Engineer: The target is a growth inhibitor protein from the Terrabacteria group: MMISSKPSIGDIWLAWVEFADHPNVGKVRPVVVIDVQNDTCTVVAAKITSKNLEVDSSGKCIPILDWATYGLRRPSYIRLDQKLELSFEKLLRDAPIGRLSRIYLDVISDALNNL

The starting binder is a nanobody: EVQLLESGGGEVQPGGSLRLSCAASGFPVSLASMSWYRQAPGKQREWVSTIRRSGSTIYAESVKGRFTISRDNAKNTLYLQMSSLRAEDTAVYYCAAMKLLSLGPDIEGPPGRKYWGQGTLVTVKP

This is the structural model for those sequences.
Amino acid sequence: MMISSKPSIGDIWLAWVEFADHPNVGKVRPVVVIDVQNDTCTVVAAKITSKNLEVDSSGKCIPILDWATYGLRRPSYIRLDQKLELSFEKLLRDAPIGRLSRIYLDVISDALNNL
Amino acid sequence: EVQLLESGGGEVQPGGSLRLSCAASGFPVSLASMSWYRQAPGKQREWVSTIRRSGSTIYAESVKGRFTISRDNAKNTLYLQMSSLRAEDTAVYYCAAMKLLSLGPDIEGPPGRKYWGQGTLVTVKP
């Protein structure tokens, strides 16, 4: 029997993420779940990117040093500069591709609390 | 050309049942994430249920246990079996398709598009 996992904080999922200016156009990309809202079947998530970040003065990009452990194919960063709210159906496949360790969750929490 | 055509809406008494259909053309339903959404008067469109490419299903909490999503790959048709209908289920129901181009972990996939049907009205009489 195929059973979809429920999202949990720290999960890395492949997700459908729409472009801000094109509501029905988007891409599949990895995200990390940072909050879960079960009543509305939504998550708050942050994008994961592999683009080179030579300078990021905002402090909103957290490198994932052990990216291969989570099923990512190249060096990657968590982008906290804009949080996404995604309904559960936008989290693709039956399960997350990985789950961040507590160390990353603490770093994310500290970054979100430092204004 | 992708097209989605809903049917099966109508009026029903509370506690009744209806089966909605969504005939798809231009792509196999088995290769997409297929969903039902609904929009009640004066409200935002809300997600109801999804059947993934794998065949796994997920439901909004408000319809879990009452609605069943399914597909018939040979007829290229998506279904929503609705039971134990309530007044709050009154809405226009939309079929949606999301063609998933990535088959593995990938930070960047090609752009994709979500497609919508025209909707079918379900009215649950008081």

Where do they meet?

Analyst: The binder's CDR2 sits by target D94, its framework covers target E89, and its CDR3 runs along target N24 to V28 and over target W16 and L92. Numbering is sequential along each chain, with no antibody scheme. Every structure and outcome here is a computer prediction, with no lab measurement behind it.

Engineer: Would the binder bind better or worse after S56E+G104A?

Analyst: Far worse, by prediction. Binder S56 packs against target M2 and hydrogen-bonds to target D94, while binder G104 only grazes the surface. The candidate has no reliable pose, but a glutamate beside that aspartate would plausibly be repelled.

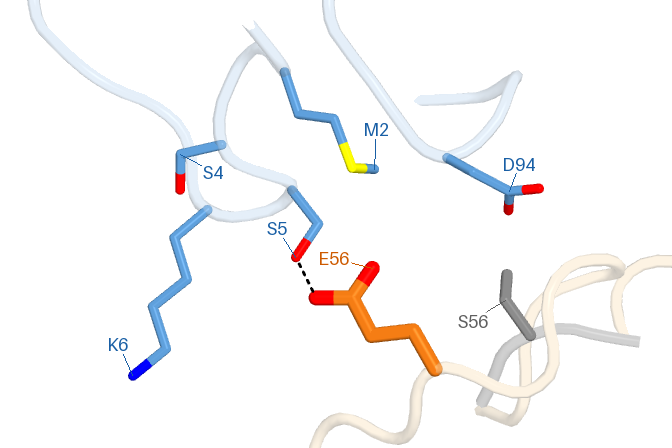
S56E near target M2, S4 and D94, with the old side chain gray, the new one orange and target residues blue. Throughout, dashed lines are the polar contacts of just the one model drawn; only those that persist from model to model count as bonds in the text.

Engineer: Is G55Y+R113S+K114Q likely to hurt the interaction?

Analyst: Yes, it is predicted to hurt it badly, so the start stays the best design so far. Binder K114 rests against target N24 and pairs backbones with it, binder R113 makes only light contact, and binder G55 has no lasting partner. The candidate cannot be placed with confidence, so the cause is unclear.

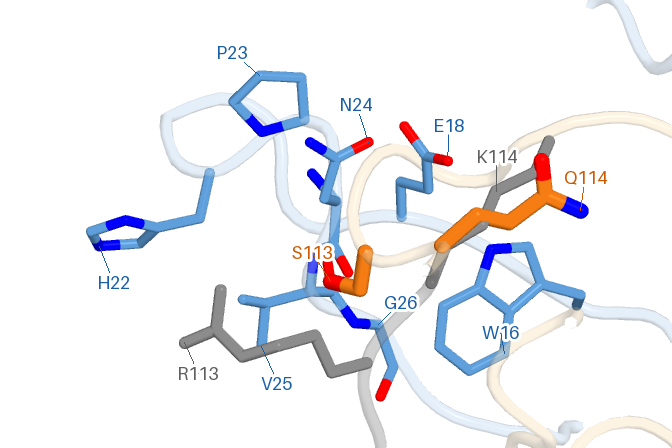
K114Q and R113S, laid onto the earlier design's pose, near target W16, N24 and V25.

Engineer: Would you expect S33F+M98L to destabilise the complex?

Analyst: No, the complex is predicted to be stabilised. In CDR1, binder S33 has no steady contact, whereas phenylalanine reaches target L92. In CDR3, leucine keeps methionine's contact with target W16. The added hydrophobic packing is a plausible reason, though the edits are not separated. Both carry forward in the best design so far.

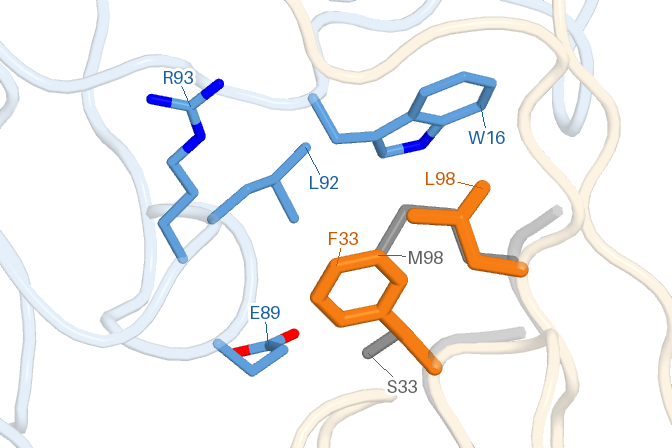
M98L and S33F near target W16, E89, L92 and R93.

Engineer: How does P105G+P110F affect recognition of the target?

Analyst: Predicted recognition improves, and this becomes the best design so far. Both CDR3 prolines only brush the target. The glycine has no steady contact, but binder F110 forms a backbone hydrogen bond with target V28. Binder D106 gains a salt bridge to target R73, and binder I107 trades target P30 for V28 and L92. Proline restricts the backbone and has no amide hydrogen to donate, so removing the pair may let the loop settle against the target strand.

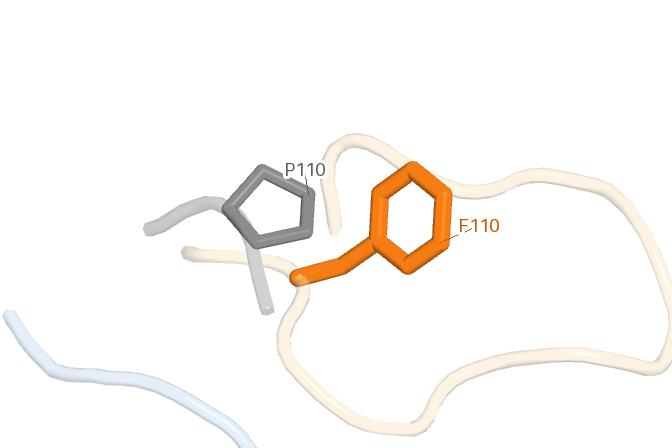
P110F, with no target residue close enough to be drawn.

Engineer: Does the binder bind better or worse after I58Y+K114Y?

Analyst: Far worse, in the prediction. In CDR2, binder I58 lies against target E89, while the tyrosine meets target M2, I3, S4 and D94. Binder Y114 keeps the backbone bond to target N24 and adds target W16. But the pose shifts, and framework Y37 and W47 lose packing with target E89, C41 and F88. The new contacts apparently fail to repay that loss.

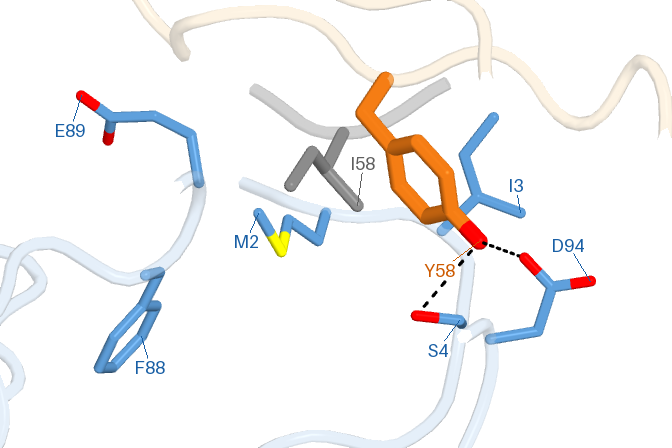
I58Y near target M2, I3, S4, E89 and D94.

Engineer: Is F33D+I107Y likely to harm the interaction?

Analyst: Yes, severe harm is predicted. Binder position 33 exchanges packing against target L92 for a salt bridge with target R93. Binder position 107 keeps target L14 but leaves V28, L92 and R93 for G71 and L72. The pose moves, and binder R52 loses its bond to target S4. A salt bridge may be a poor substitute for covering the hydrophobic patch.

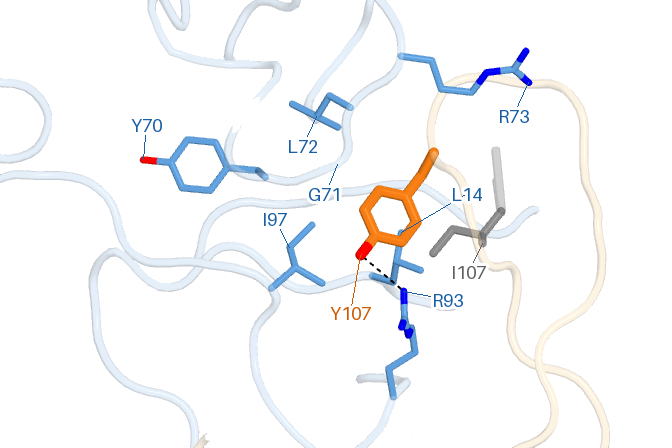
I107Y near target L14, G71 and L72, with the old binder laid onto the new pose.

Engineer: Would R52Q+D106Y+K114T destabilise the complex?

Analyst: Yes, it is expected to be much less stable. Binder Q52 still contacts target R93, but lacks arginine's salt bridge to target D94 and hydrogen bond to target S4. Binder Y106 merely leans on target R73, where aspartate pairs with its charge. Binder T114 keeps the contacts with target N24, so the two lost salt bridges are the likelier cause.

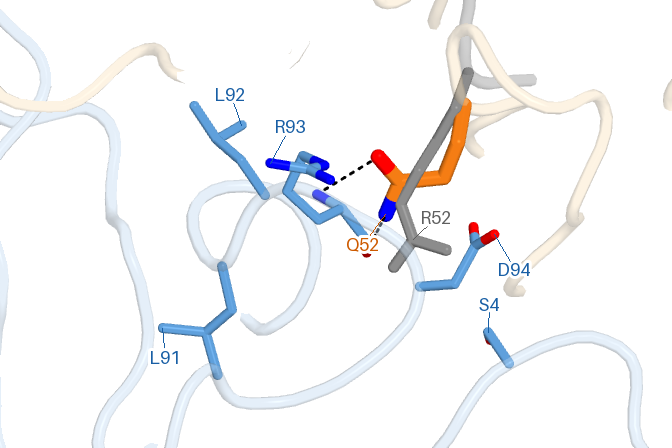
R52Q near target S4, R93 and D94.

Engineer: What does P111D+K114T do to recognition?

Analyst: Predicted recognition suffers greatly. Binder P111 lightly touches target G26 and K27, and binder K114 pairs backbones with target N24. With no dependable pose for the candidate, there are no new contacts to explain the drop.

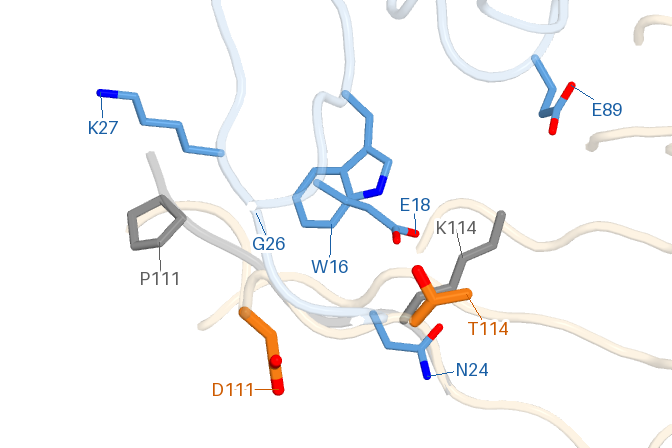
K114T and P111D, laid onto the earlier design's pose, near target E18, N24, G26 and K27.

Engineer: Would the binder bind better or worse after G109L+G112T?

Analyst: Far worse, as modelled, with no trustworthy pose. Binder G109 and G112 make backbone hydrogen bonds to target V28 and G26, respectively. Glycine allows close approach and unusual backbone angles, so bulkier residues may disrupt this pairing at either position or both.

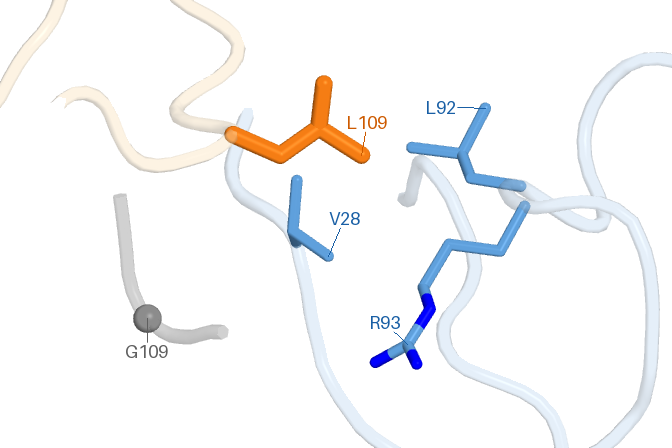
G109L, laid onto the earlier design's pose, near target V28, L92 and R93.

Engineer: Is P111L+R113K likely to hurt the interaction?

Analyst: No, it is predicted to stay about the same. Binder L111 packs against target F19 and K27, where proline makes only glancing contact, and binder K113 rests on target V25 as arginine does. The extra packing brings no evident gain, and neither edit is kept.

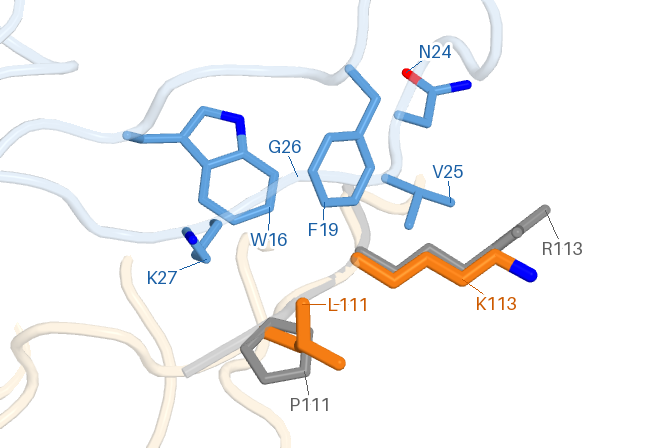
P111L and R113K near target F19, V25 and K27.

Engineer: Would you expect R52K+S56E to destabilise the complex?

Analyst: Yes, a large loss of stability is predicted. Of binder R52's contacts, lysine keeps only the bond to target R93's backbone. Binder E56 puts a negative charge beside target D94, replacing serine's hydrogen bond. The pose shifts and framework packing is lost. Keeping a positive charge at 52 seems insufficient, at least with that glutamate nearby.

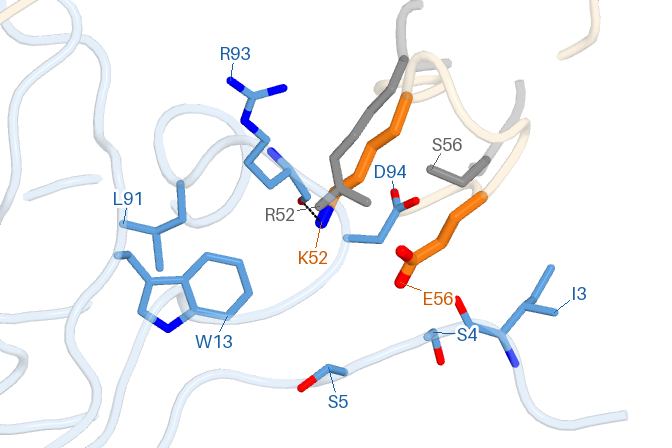
R52K and S56E near target S4, R93 and D94.

Engineer: What is the effect of T50F+L98I+E108T on recognition?

Analyst: Computed recognition suffers badly. Binder F50 presses on target E89, which threonine only skims, while framework Y37 and W47 lose packing with target E89 and F88. Binder I98 keeps target W16. Binder T108 keeps target L14 but gives up P30 and the R73 salt bridge. Crowding at 50 and shorter reach at 108 could both contribute.

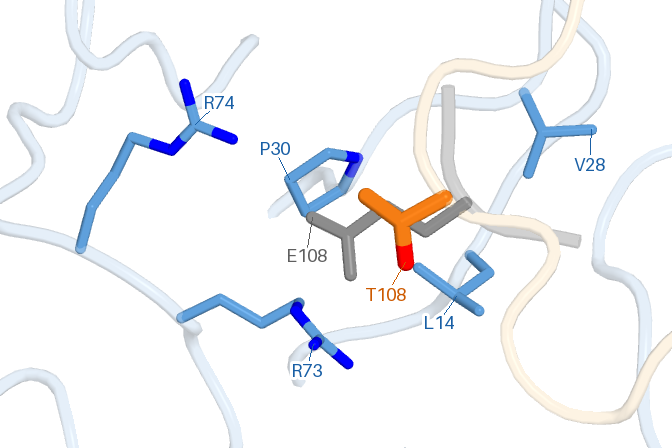
E108T near target L14, P30 and R73.

Engineer: Does the binder do better or worse with F33Y+L101P+I107L?

Analyst: Neither, predicted binding is similar, so the edits are not kept. Binder Y33 retains target L92 and adds a hydrogen bond to target R93's backbone. Binder L107 keeps target L14 but swaps V28, L92 and R93 for P30, and binder E108 loses its salt bridge. Binder position 101 has no steady contact either way. Gains and losses may cancel.

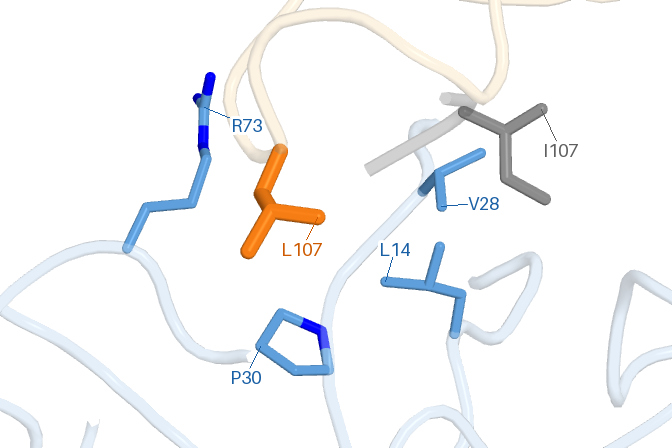
I107L near target L14, V28 and P30, with the old binder laid onto the new pose.

Engineer: Is R52T+L98F likely to damage the interaction?

Analyst: Yes, heavy damage is predicted, and no reliable pose emerges. Threonine is probably too short to replace binder R52's links to target S4, R93 and D94, and it has no charge. Phenylalanine might also crowd target W16, where binder L98 fits.

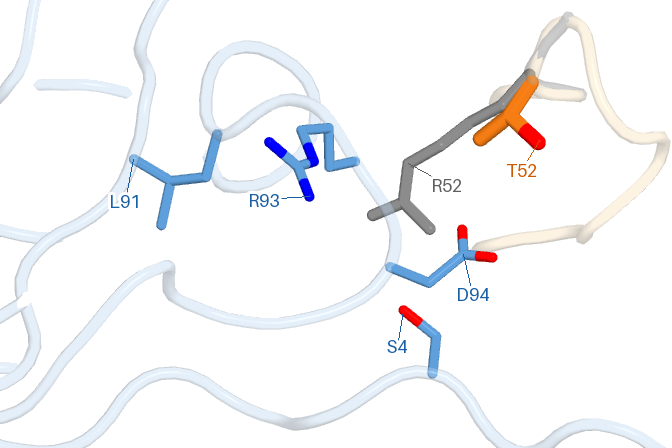
R52T, laid onto the earlier design's pose, near target S4, L91, R93 and D94.

Engineer: Would I107Y+E108D+F110E destabilise the complex?

Analyst: No, predicted stability stays about the same, and the best design so far is unchanged. Binder Y107 only skims the patch that isoleucine packs against, and binder D108 keeps target P30 without the salt bridge to target R73. Binder E110 keeps the backbone bond to target V28 and adds packing there. This suggests that the salt bridge from 108 is dispensable, and that 110 works mainly through its backbone.

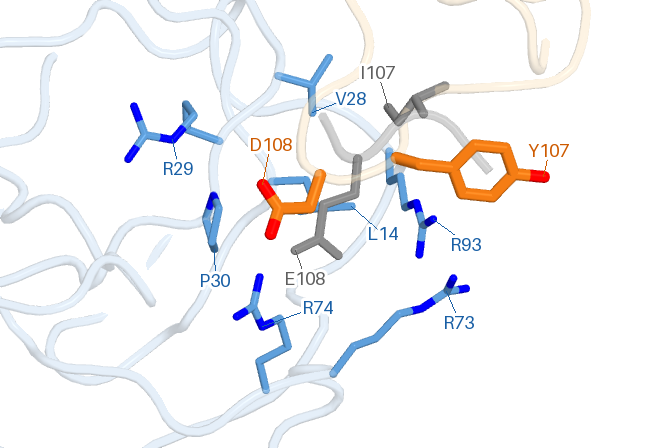
I107Y and E108D near target L14, V28, P30 and R73.

Engineer: How does L101E+E108W+F110V change recognition?

Analyst: Predicted recognition improves, making this the best design so far. Binder W108 gives up glutamate's salt bridge but keeps packing against target L14, P30 and R73, and extends to L72 and I97. Binder V110 retains the backbone bond to target V28, and binder position 101 still has no steady partner. A broad ring covering mostly nonpolar surface is a plausible explanation, although the three edits share the result.

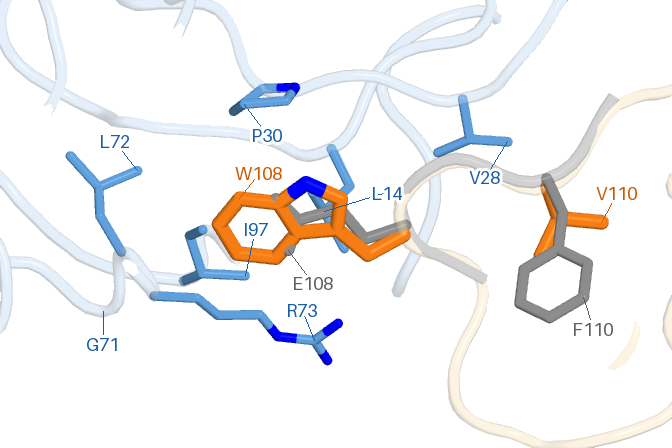
E108W and F110V near target L14, V28, P30, L72, R73 and I97.

Engineer: Would binding be better or worse after F33L+S56E+G109R?

Analyst: Far worse, by prediction. Binder L33 hardly reaches target L92, which phenylalanine covers. Binder E56 again sets like charges together in place of a hydrogen bond to target D94. Binder R109 keeps its backbone bond and gains a hydrogen bond to target S50, but sits near the positive target R74. Repulsion at two sites and thinner packing could all matter.

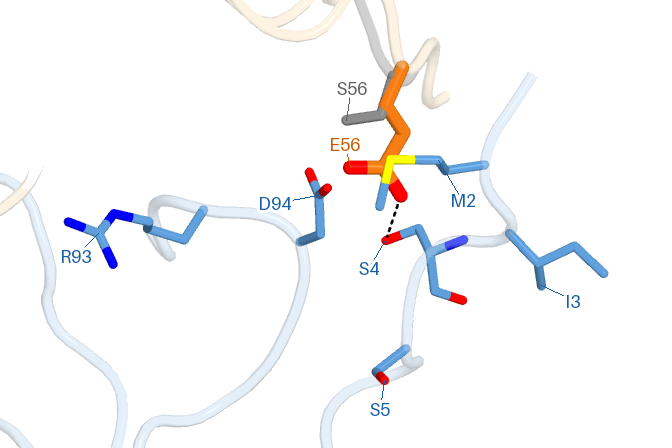
S56E near target M2, S4, R93 and D94.

Engineer: Is T50H+L100Q likely to hurt the interaction?

Analyst: Yes, it is predicted to weaken it. Binder L100 packs against target W16 and V28, whereas the polar glutamine just brushes V28. Binder H50 contacts target E89 as threonine does, but framework Y37 loses its packing there. Either lost hydrophobic contact or a bulkier residue at 50 could be responsible.

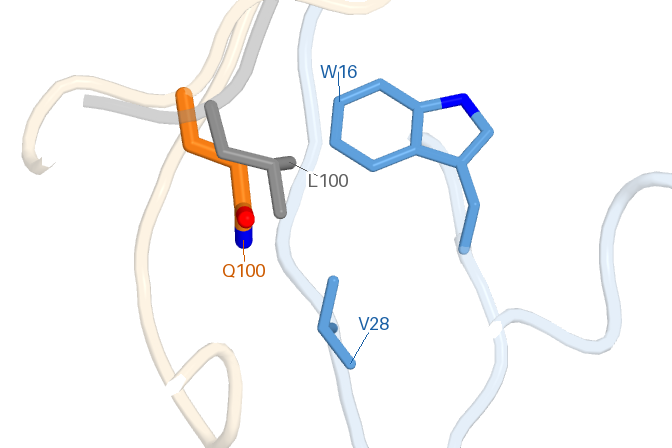
L100Q near target W16 and V28.

Engineer: Which design ranks highest overall?

Analyst: The one carrying S33F+M98L+L101E+P105G+E108W+P110V relative to the start. It is predicted to bind far better than the start, with a confidently modelled interface. Its sequence is: EVQLLESGGGEVQPGGSLRLSCAASGFPVSLAFMSWYRQAPGKQREWVSTIRRSGSTIYAESVKGRFTISRDNAKNTLYLQMSSLRAEDTAVYYCAALKLESLGGDIWGVPGRKYWGQGTLVTVKP

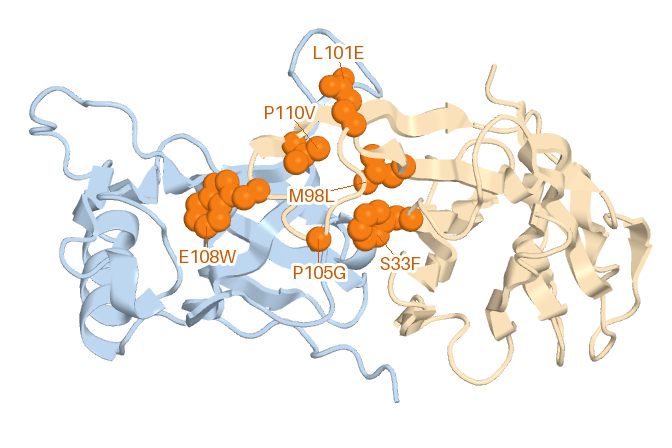
The whole final complex, with the target pale blue, the binder pale orange and the side chains that differ from the start as orange spheres.

Engineer: What does this target want from a binder?

Analyst: The predictions favor hydrophobic cover: an aromatic ring at binder 33 against target L92, leucines at binder 98 and 100 against target W16, isoleucine at binder 107 against target L14, V28 and L92, and tryptophan at binder 108 across target L14, P30, L72 and I97. Since edits come in groups, these individual preferences are inferences.

Around target D94, they favor arginine at binder 52 and small hydrogen-bonding serines at 54 and 56, while binder D106 pairs with target R73. They also favor a CDR3 backbone free to bond with target N24, G26 and V28, keeping glycines at binder 109 and 112 and no proline at 110. The side chains at binder 101 and 110 otherwise look tolerant.

They disfavor replacing binder R52, placing glutamate at binder 56, and trading hydrophobic residues at binder 33 or 100 for polar ones. Rings at binder 50 or 58 also look risky, because each candidate with one ranks lower and loses some of the packing that framework Y37 and W47 make around target F88 and E89.